# Substitutions in a minibinder against TusC

The target is the sulfurtransferase complex subunit TusC from Alkalimarinus.

Target sequence: MREVSRKKIVVILSQSPYGGSLAREAIDYCLAAAAFEQDLQLIFTSDAVLQLLNDQQPQSIHQKNISKTLSALPIYGVDNFYVDQEALADLGLSEKDLCLPVSIVNANEMTELLANASHTLNF

Starting binder: SNMTQEEKRAAFFELLTEYYIVKHDNDASDPETQARLRRIKEQIEEVFEGHELMELIYDIIFN

Structure prediction before any mutation:
Amino acid sequence: MREVSRKKIVVILSQSPYGGSLAREAIDYCLAAAAFEQDLQLIFTSDAVLQLLNDQQPQSIHQKNISKTLSALPIYGVDNFYVDQEALADLGLSEKDLCLPVSIVNANEMTELLANASHTLNF
Amino acid sequence: SNMTQEEKRAAFFELLTEYYIVKHDNDASDPETQARLRRIKEQIEEVFEGHELMELIYDIIFN
């Protein structure tokens, strides 16, 4: 019996952790998708990169809760984390400032990820 | 129709995905968008009837 093909789902995060519920909604969706064994690829763009800041940065309780939850996603099989190269540069951050391993991607690489996706969600 | 458990899981997840696409691609204050979201939630509720895991996930997300 052949294993059922998993759909590739790209989740684009663009919002700061400080300004609303969208980061939490994205996390809830990712957990549901993981429970249904979907292939998730998370792309952090714009101010969403701040959701990934590690403990060495001064952070609000809300940002710390978000980054802690994101760091737990690999336990559930969600481990494809991508960060927009320009967003890192604009914020003056580098990979060492982040709470988990990521793949840094440029515009062409993001286009390729989106082209291979069955679904794309924007948070 | 008689859906398998795998088909119910797929339908549940696809409806949940549609819910977020509609919510975030549209103006959430628009009455038509609100009506679409309500209709999708009702469809999700029909799919998970009697399924404890789906009901739990629904409660975590919406309640």
């Amino acid at each position: 019996m052949r294993e059922v093909s998993r759909k590739k789902i790209v989740v684009i995060l663009s919002q700061s952790p400080y300004g609303g519920s969208l980061a939490r909604e994205a996390i809830d969706y990712c957990l549901a998708a993981a429970a249904f064994e979907q292939d998730l690829q998370l792309i952090f763009t714009s101010d969403a990169v701040l959701q990934l800041l590690n403990d060495q940065q001064p952070q609000s309780i809300h940002q710390k809760n978000i980054s802690k939850t994101l760091s737990a996603l690999p336990i559930y099989g969600v481990d494809n984390f991508y960060v927009d190269q320009e967003a890192l540069a604009d914020l003056g951050l580098s990979e060492k400032d982040l709470c988990l391993p990521v793949s840094i991607v440029n515009a062409n690489e993001m286009t390729e990820l989106l082209a291979n996706a069955s679904h794309t969600l924007n948070f | 129709s008689n859906m398998t458990q795998e088909e119910k899981r797929a339908a549940f997840f696809e409806l949940l995905t549609e819910y977020y696409i509609v919510k975030h691609d549209n103006d959430a204050s628009d009455p038509e968008t609100q009506a679409r979201l309500r209709r999708i939630k009702e469809q999700i509720e029909e799919v998970f009837e009697g399924h404890e895991l789906m009901e739990l996930i629904y409660d975590i997300i919406f309640n």

All structures and binding effects described here come from computation rather than measurement.

## Y20K/D25P/I57T

Q: How does Y20K/D25P/I57T compare with the starting binder, the first incumbent?

A: Predicted binding is weaker, and the mutant cannot be placed reliably. In the incumbent, Tyr20 lies against target Tyr29 and Phe123, Ile57 meets target Phe36, and Asp25 grazes target Asn122. Polar replacements may suit the aromatic surfaces poorly, and proline could disturb the first helix.

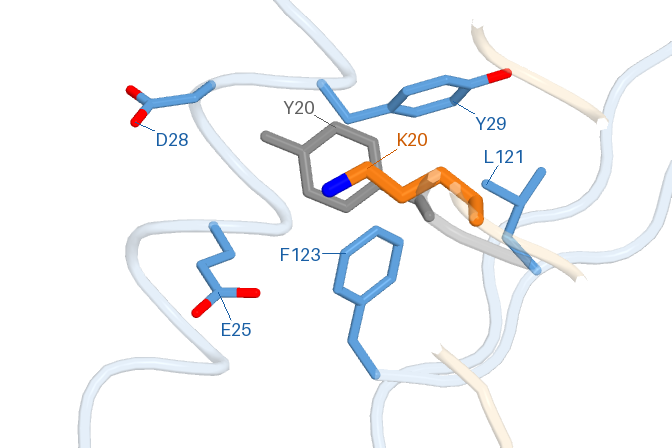
Y20K overlaid on the earlier pose near target Tyr29 and Phe123, with the old side chain gray, the new orange and target residues blue. Here and below, any dashes link polar atoms that lie close in one sampled model; the text follows the consensus of the predictions, so the two can differ.

## F13L/E14Q/K23N

Q: What does F13L/E14Q/K23N do?

A: It is predicted to impair binding, leaving no dependable model of the complex. Binder Phe13 sits among target Ile9, Tyr29, Ala33, Phe36 and Gln38, a space leucine may underfill. Neutral amides also cannot reproduce the salt bridges from binder Glu14 to target Lys7 and binder Lys23 to target Glu25.

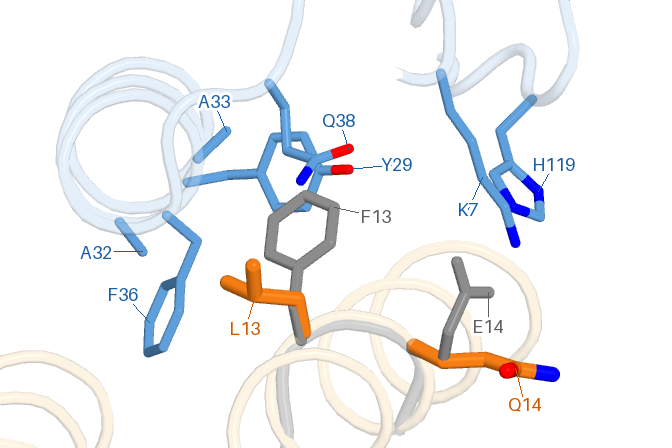
F13L and E14Q overlaid on the earlier pose near target Lys7, Tyr29 and Phe36.

## K23R/H24M/L53K

Q: How does K23R/H24M/L53K fare?

A: Predicted binding is stronger, so this mutant becomes the incumbent. Binder Arg23 keeps the salt bridge to target Glu25. Met24 gives up histidine's hydrogen bonds but rests against target Leu22, Asn122 and Phe123, a largely nonpolar patch suited to its flexible chain. Lys53 reaches target Ala35 and hydrogen-bonds to its backbone, where leucine had no lasting contact. Any of these may contribute.

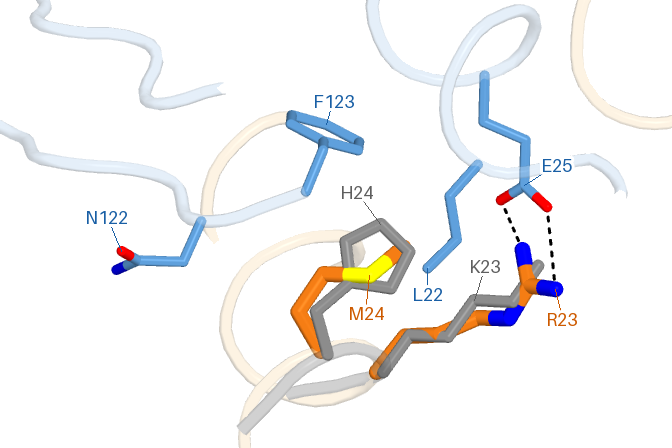
H24M and K23R with target Leu22, Glu25, Asn122 and Phe123.

## F13L/I57E

Q: What follows from F13L/I57E?

A: This pair is predicted to impair binding, and its placement is uncertain. Leucine again replaces the binder's well-surrounded Phe13 ring. Glutamate puts a charge where Ile57 touches target Ala32 and Phe36, neither of which can compensate it. Either could explain the loss.

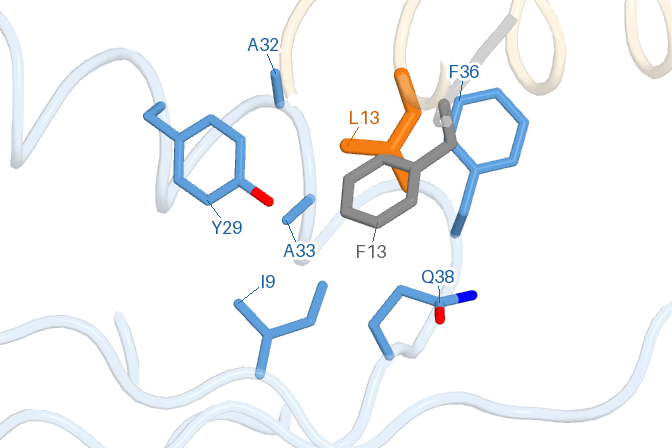
F13L with target Ile9, Tyr29, Ala33 and Phe36.

## Y20F/L56E

Q: How does binding respond to Y20F/L56E?

A: The substitutions are predicted to improve binding, and both are carried forward. Binder Phe20 keeps tyrosine's contacts with target Tyr29 and Phe123, though not Leu121, suggesting that the hydroxyl is dispensable. Neither residue at binder position 56 engages the target consistently. Binder Arg9 takes over from Lys53 in hydrogen-bonding to the target's Ala35 backbone. These contacts do not clearly explain the gain.

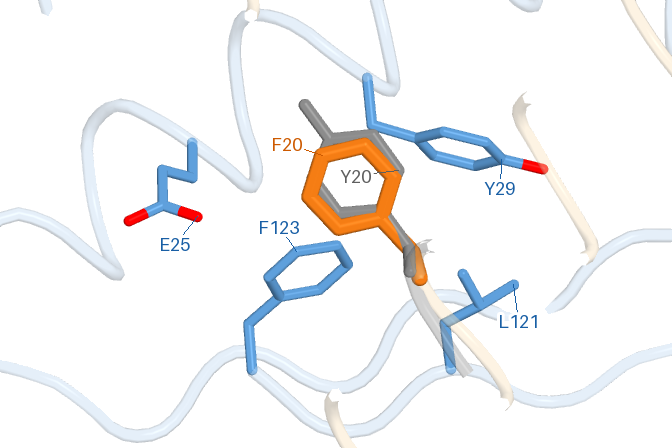
Y20F with target Tyr29, Leu121 and Phe123.

## R9K/F13V/R23F

Q: What is the effect of R9K/F13V/R23F?

A: Predicted binding is much weaker, with no trustworthy arrangement of the chains. In the incumbent, Arg9 touches target Phe36 and hydrogen-bonds to the Ala35 backbone, which lysine may do less well. Valine offers far less surface than binder Phe13, and phenylalanine cannot replace binder Arg23 in a salt bridge with target Glu25.

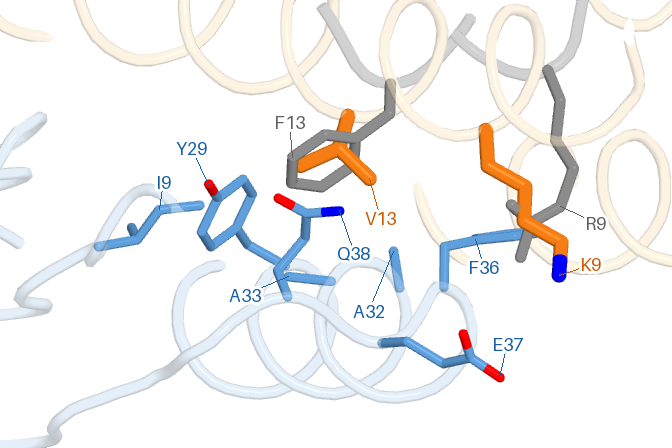
F13V and R9K with target Ile9, Tyr29, Phe36 and Gln38.

## Q5K/I21Q

Q: Where does Q5K/I21Q leave the design?

A: It is predicted to impair binding severely, and the complex cannot be modelled with confidence. Binder Gln5 has no regular target partner, whereas Ile21 leans on target Leu121. Making that hydrophobic contact polar is the likelier cause.

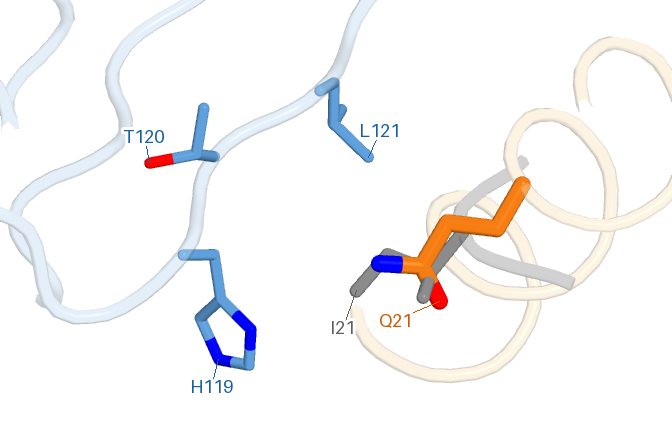
I21Q with target His119, Thr120 and Leu121.

## Q5K/A10E

Q: What happens with Q5K/A10E?

A: Predicted binding is stronger, and the mutant takes over as incumbent. Unlike alanine, binder Glu10 reaches the target's N-terminal segment, touching Val4, hydrogen-bonding to Ser5 and forming a salt bridge with Lys7. Binder Lys5 stays unengaged, while Arg9 loses its bond to target Ala35. The new charge pair may help, though it is not tested alone. Tolerance of Q5K here further implicates I21Q in the previous mutant.

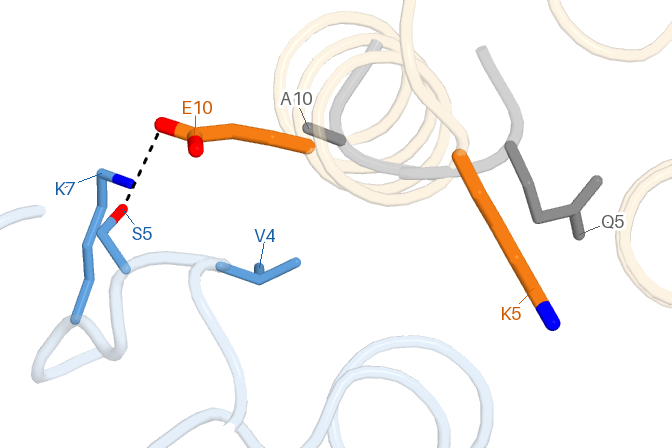
A10E and Q5K with target Val4, Ser5 and Lys7.

## F48I/M54E

Q: How does F48I/M54E compare with the incumbent?

A: It is predicted to improve binding greatly and becomes the new incumbent. Binder Ile48 meets target Phe36, which phenylalanine did not steadily do, while position 54 is away from the target before and after.

The binder also resettles. Its Phe12 gains target Ala32, its Phe13 trades target Tyr29 and Ala33 for His119, and its Arg9 leaves target Phe36 and forms a backbone hydrogen bond with Gln38. The gain may reflect this whole rearrangement, which cannot be assigned to either substitution.

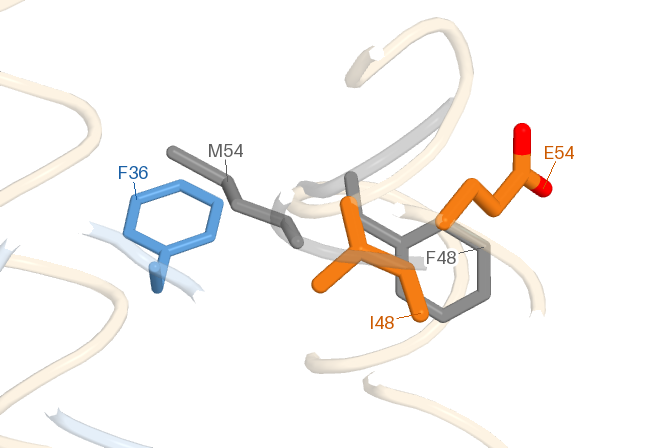
F48I and M54E with target Phe36, the old binder overlaid on the new pose.

## R9Y/H51N

Q: What comes of R9Y/H51N?

A: Predicted binding is far weaker. Binder Tyr9 contacts target Arg2, Val4 and Phe36 in place of arginine's Arg6 and Gln38. Asn51 loses histidine's contact with target Phe36 and hydrogen bond to Glu37. The binder moves, its Phe13 returning from target His119 and Leu121 to Tyr29, Ala33 and Phe36. Undoing the previous rearrangement is a plausible cost.

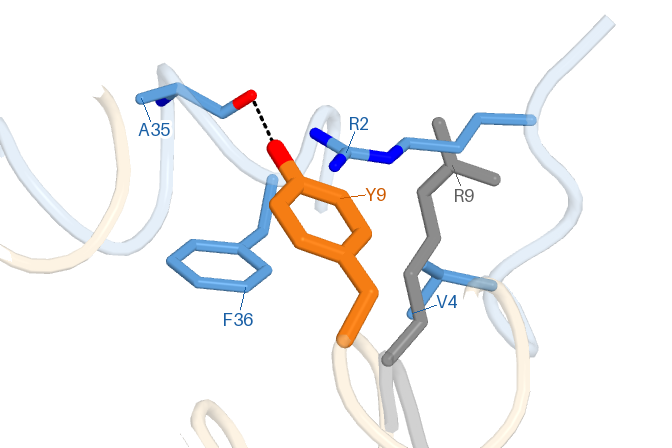
R9Y with target Arg2, Val4 and Phe36, the old binder overlaid on the new pose.

## R9N/H51S

Q: What about R9N/H51S at the same positions?

A: Predicted binding is essentially unchanged, and the incumbent stays. Binder Asn9 keeps the backbone hydrogen bond with target Gln38 and removes a positive charge from beside target Arg6. Ser51 only brushes target Phe36. Neither original side chain seems essential, so the preceding loss may owe more to repositioning.

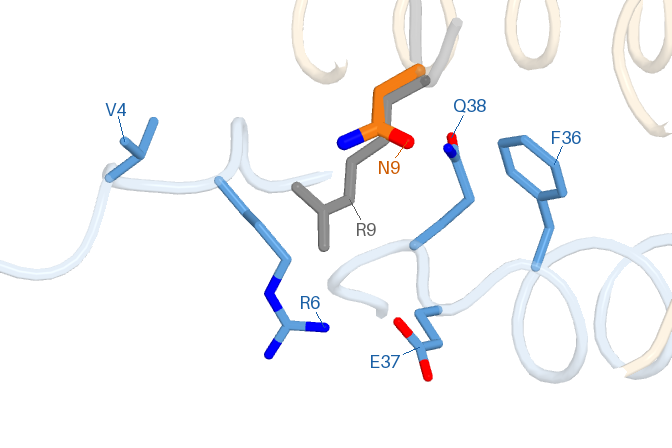
R9N with target Arg6, Phe36 and Gln38.

## I57V/I61M

Q: What does I57V/I61M do to binding?

A: It is predicted to impair binding sharply. Binder Val57 still touches target Ala35 and Phe36, and Met61 still touches target Ala32, although binder Phe13 loses target Leu121. Such similar contacts explain little, but the isoleucines' exact shapes may matter against this helix.

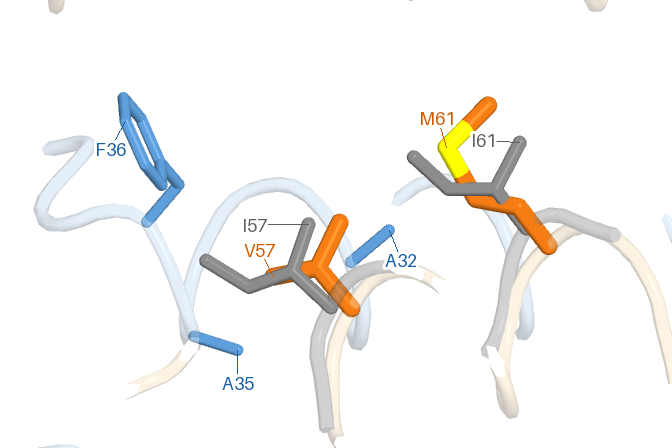
I57V and I61M with target Ala32, Ala35 and Phe36.

## F12M/T17I

Q: How does F12M/T17I turn out?

A: Predicted binding is weaker. Binder Met12 keeps target Phe36 but loses Ala32. Ile17 contacts target Tyr29, His119 and Leu121, yet lacks the hydroxyl with which threonine hydrogen-bonds to Tyr29. Added nonpolar contact apparently does not offset the missing ring, the missing bond, or both.

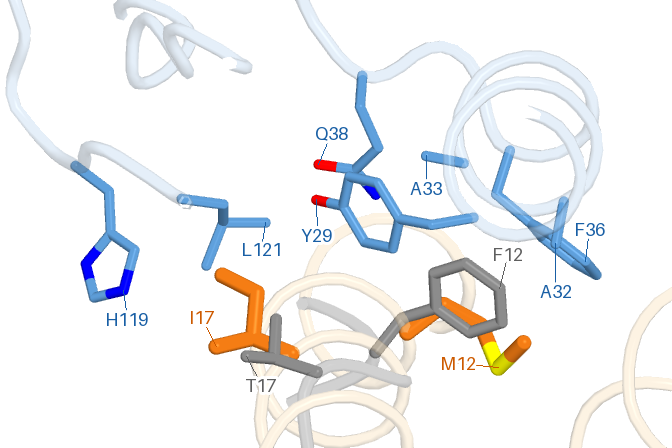
T17I and F12M with target Tyr29, Ala32, Phe36 and Leu121.

## V47G/E52M

Q: What results from V47G/E52M?

A: The mutant is predicted to impair binding greatly. Gly47 loses valine's contact with target Phe36 and may destabilize the binder's second helix. Met52 removes a negative charge near target Glu37 but finds no partner. The binder shifts, its Phe12 leaving target Ala32 and its Phe13 leaving target His119. Any relief from repulsion seems outweighed.

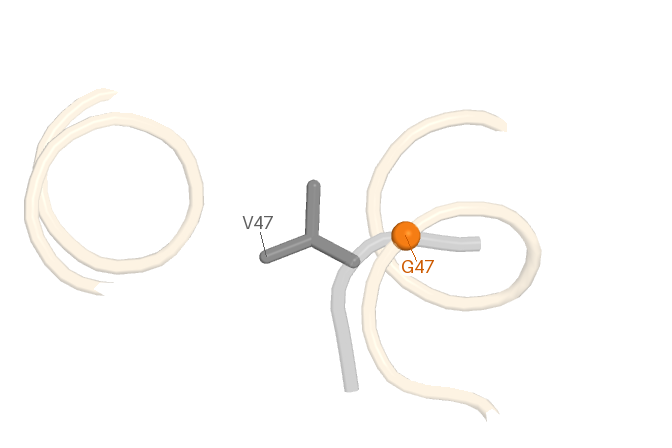
V47G, with the old binder overlaid on the new pose and no target residue close enough to draw.

## R9M/I48R

Q: How does the design fare with R9M/I48R?

A: Predicted binding is weaker. Binder Met9 lies against target Glu3 and Phe36 instead of Arg6 and Gln38, while charged Arg48 loses isoleucine's contact with Phe36. Binder Phe13 slides back toward target Tyr29 and Ala33. As with R9Y/H51N, a nonpolar contact from position 9 to target Phe36 accompanies a less favorable arrangement.

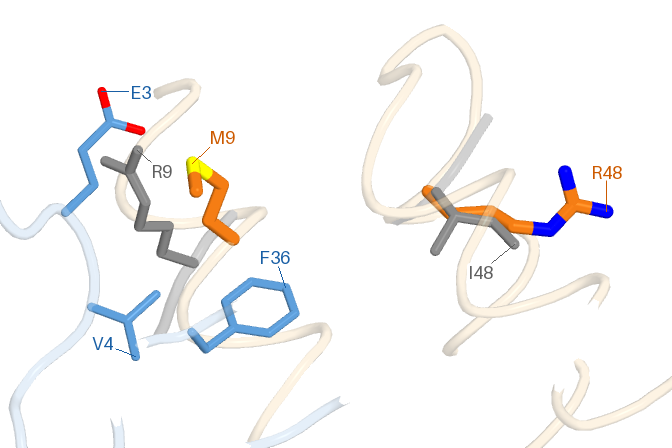
R9M and I48R with target Glu3, Val4 and Phe36, the old binder overlaid on the new pose.

## E10A/K53A

Q: What is the outcome of E10A/K53A?

A: Predicted binding is about the same, so the incumbent is retained. The alanines remove binder Glu10's salt bridge with target Lys7 and binder Lys53's contact with target Ala35. Although both residues arrived in improved mutants, they appear dispensable in the present arrangement.

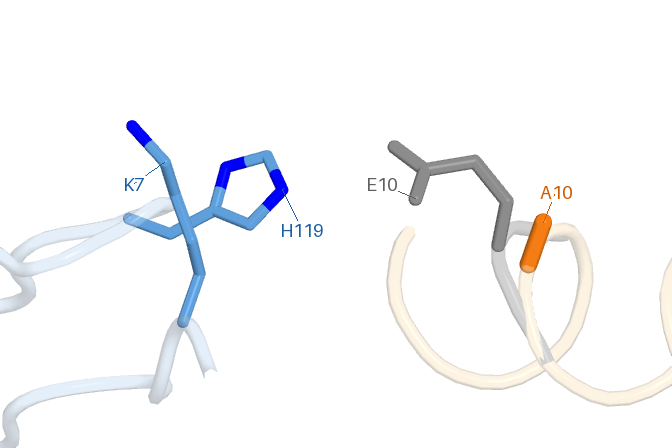
E10A with target Lys7 and His119.

## F13Y/I57T

Q: What does F13Y/I57T change?

A: Predicted binding is much weaker, and no reliable complex emerges. In the incumbent, Phe13 nestles against target Ile9, His119 and Leu121, and Ile57 against target Ala35 and Phe36. Each substitution brings a hydroxyl to a mostly nonpolar site, where it may lack a hydrogen-bond partner.

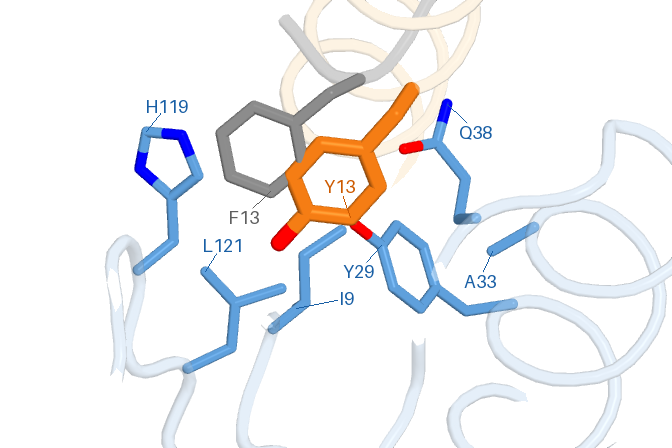
F13Y overlaid on the earlier pose near target Ile9, His119 and Leu121.

## What TusC wants from a binder

The best design is the incumbent established by F48I/M54E, with much stronger predicted binding than the start and a confidently modelled interface. It carries Q5K/A10E/Y20F/K23R/H24M/F48I/L53K/M54E/L56E.

Final binder: SNMTKEEKREAFFELLTEYFIVRMDNDASDPETQARLRRIKEQIEEVIEGHEKEEEIYDIIFN

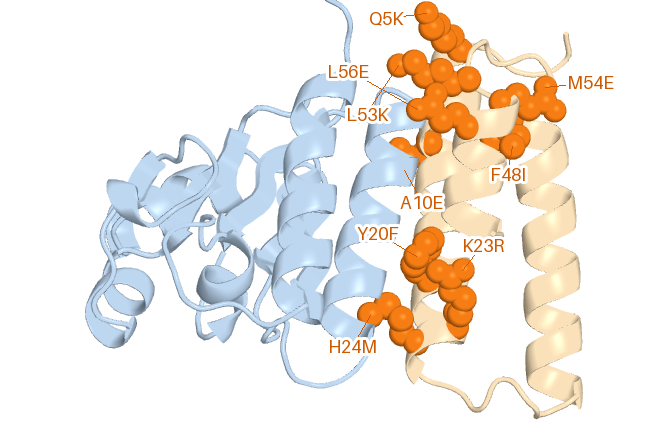
The final complex, with the target pale blue, the binder pale orange and side chains that differ from the start as orange spheres.

The predictions favor hydrophobic coverage of the target helix bearing Tyr29, Ala32 and Phe36. Binder Phe12, Val47, Ile48 and Ile57 surround Phe36, while Leu16, Ile60 and Ile61 cover Ala32 and Phe20 meets Tyr29. Nearby, binder Phe13 rests on target Ile9, His119 and Leu121, and Met24 on target Leu22 and Phe123.

The favored design also keeps a hydroxyl at binder position 17 for target Tyr29 and a positive charge at 23 for target Glu25. Binder positions 9, 10, 51 and 53 tolerate certain smaller residues.

The predictions disfavor replacing binder Phe13 or Ile57, since every such mutant does worse, even with similar side chains. They also argue against charged or polar replacements at binder positions 20, 21 and 48, glycine at 47 and large hydrophobic residues at 9. Because substitutions always come in groups, these preferences remain inferences.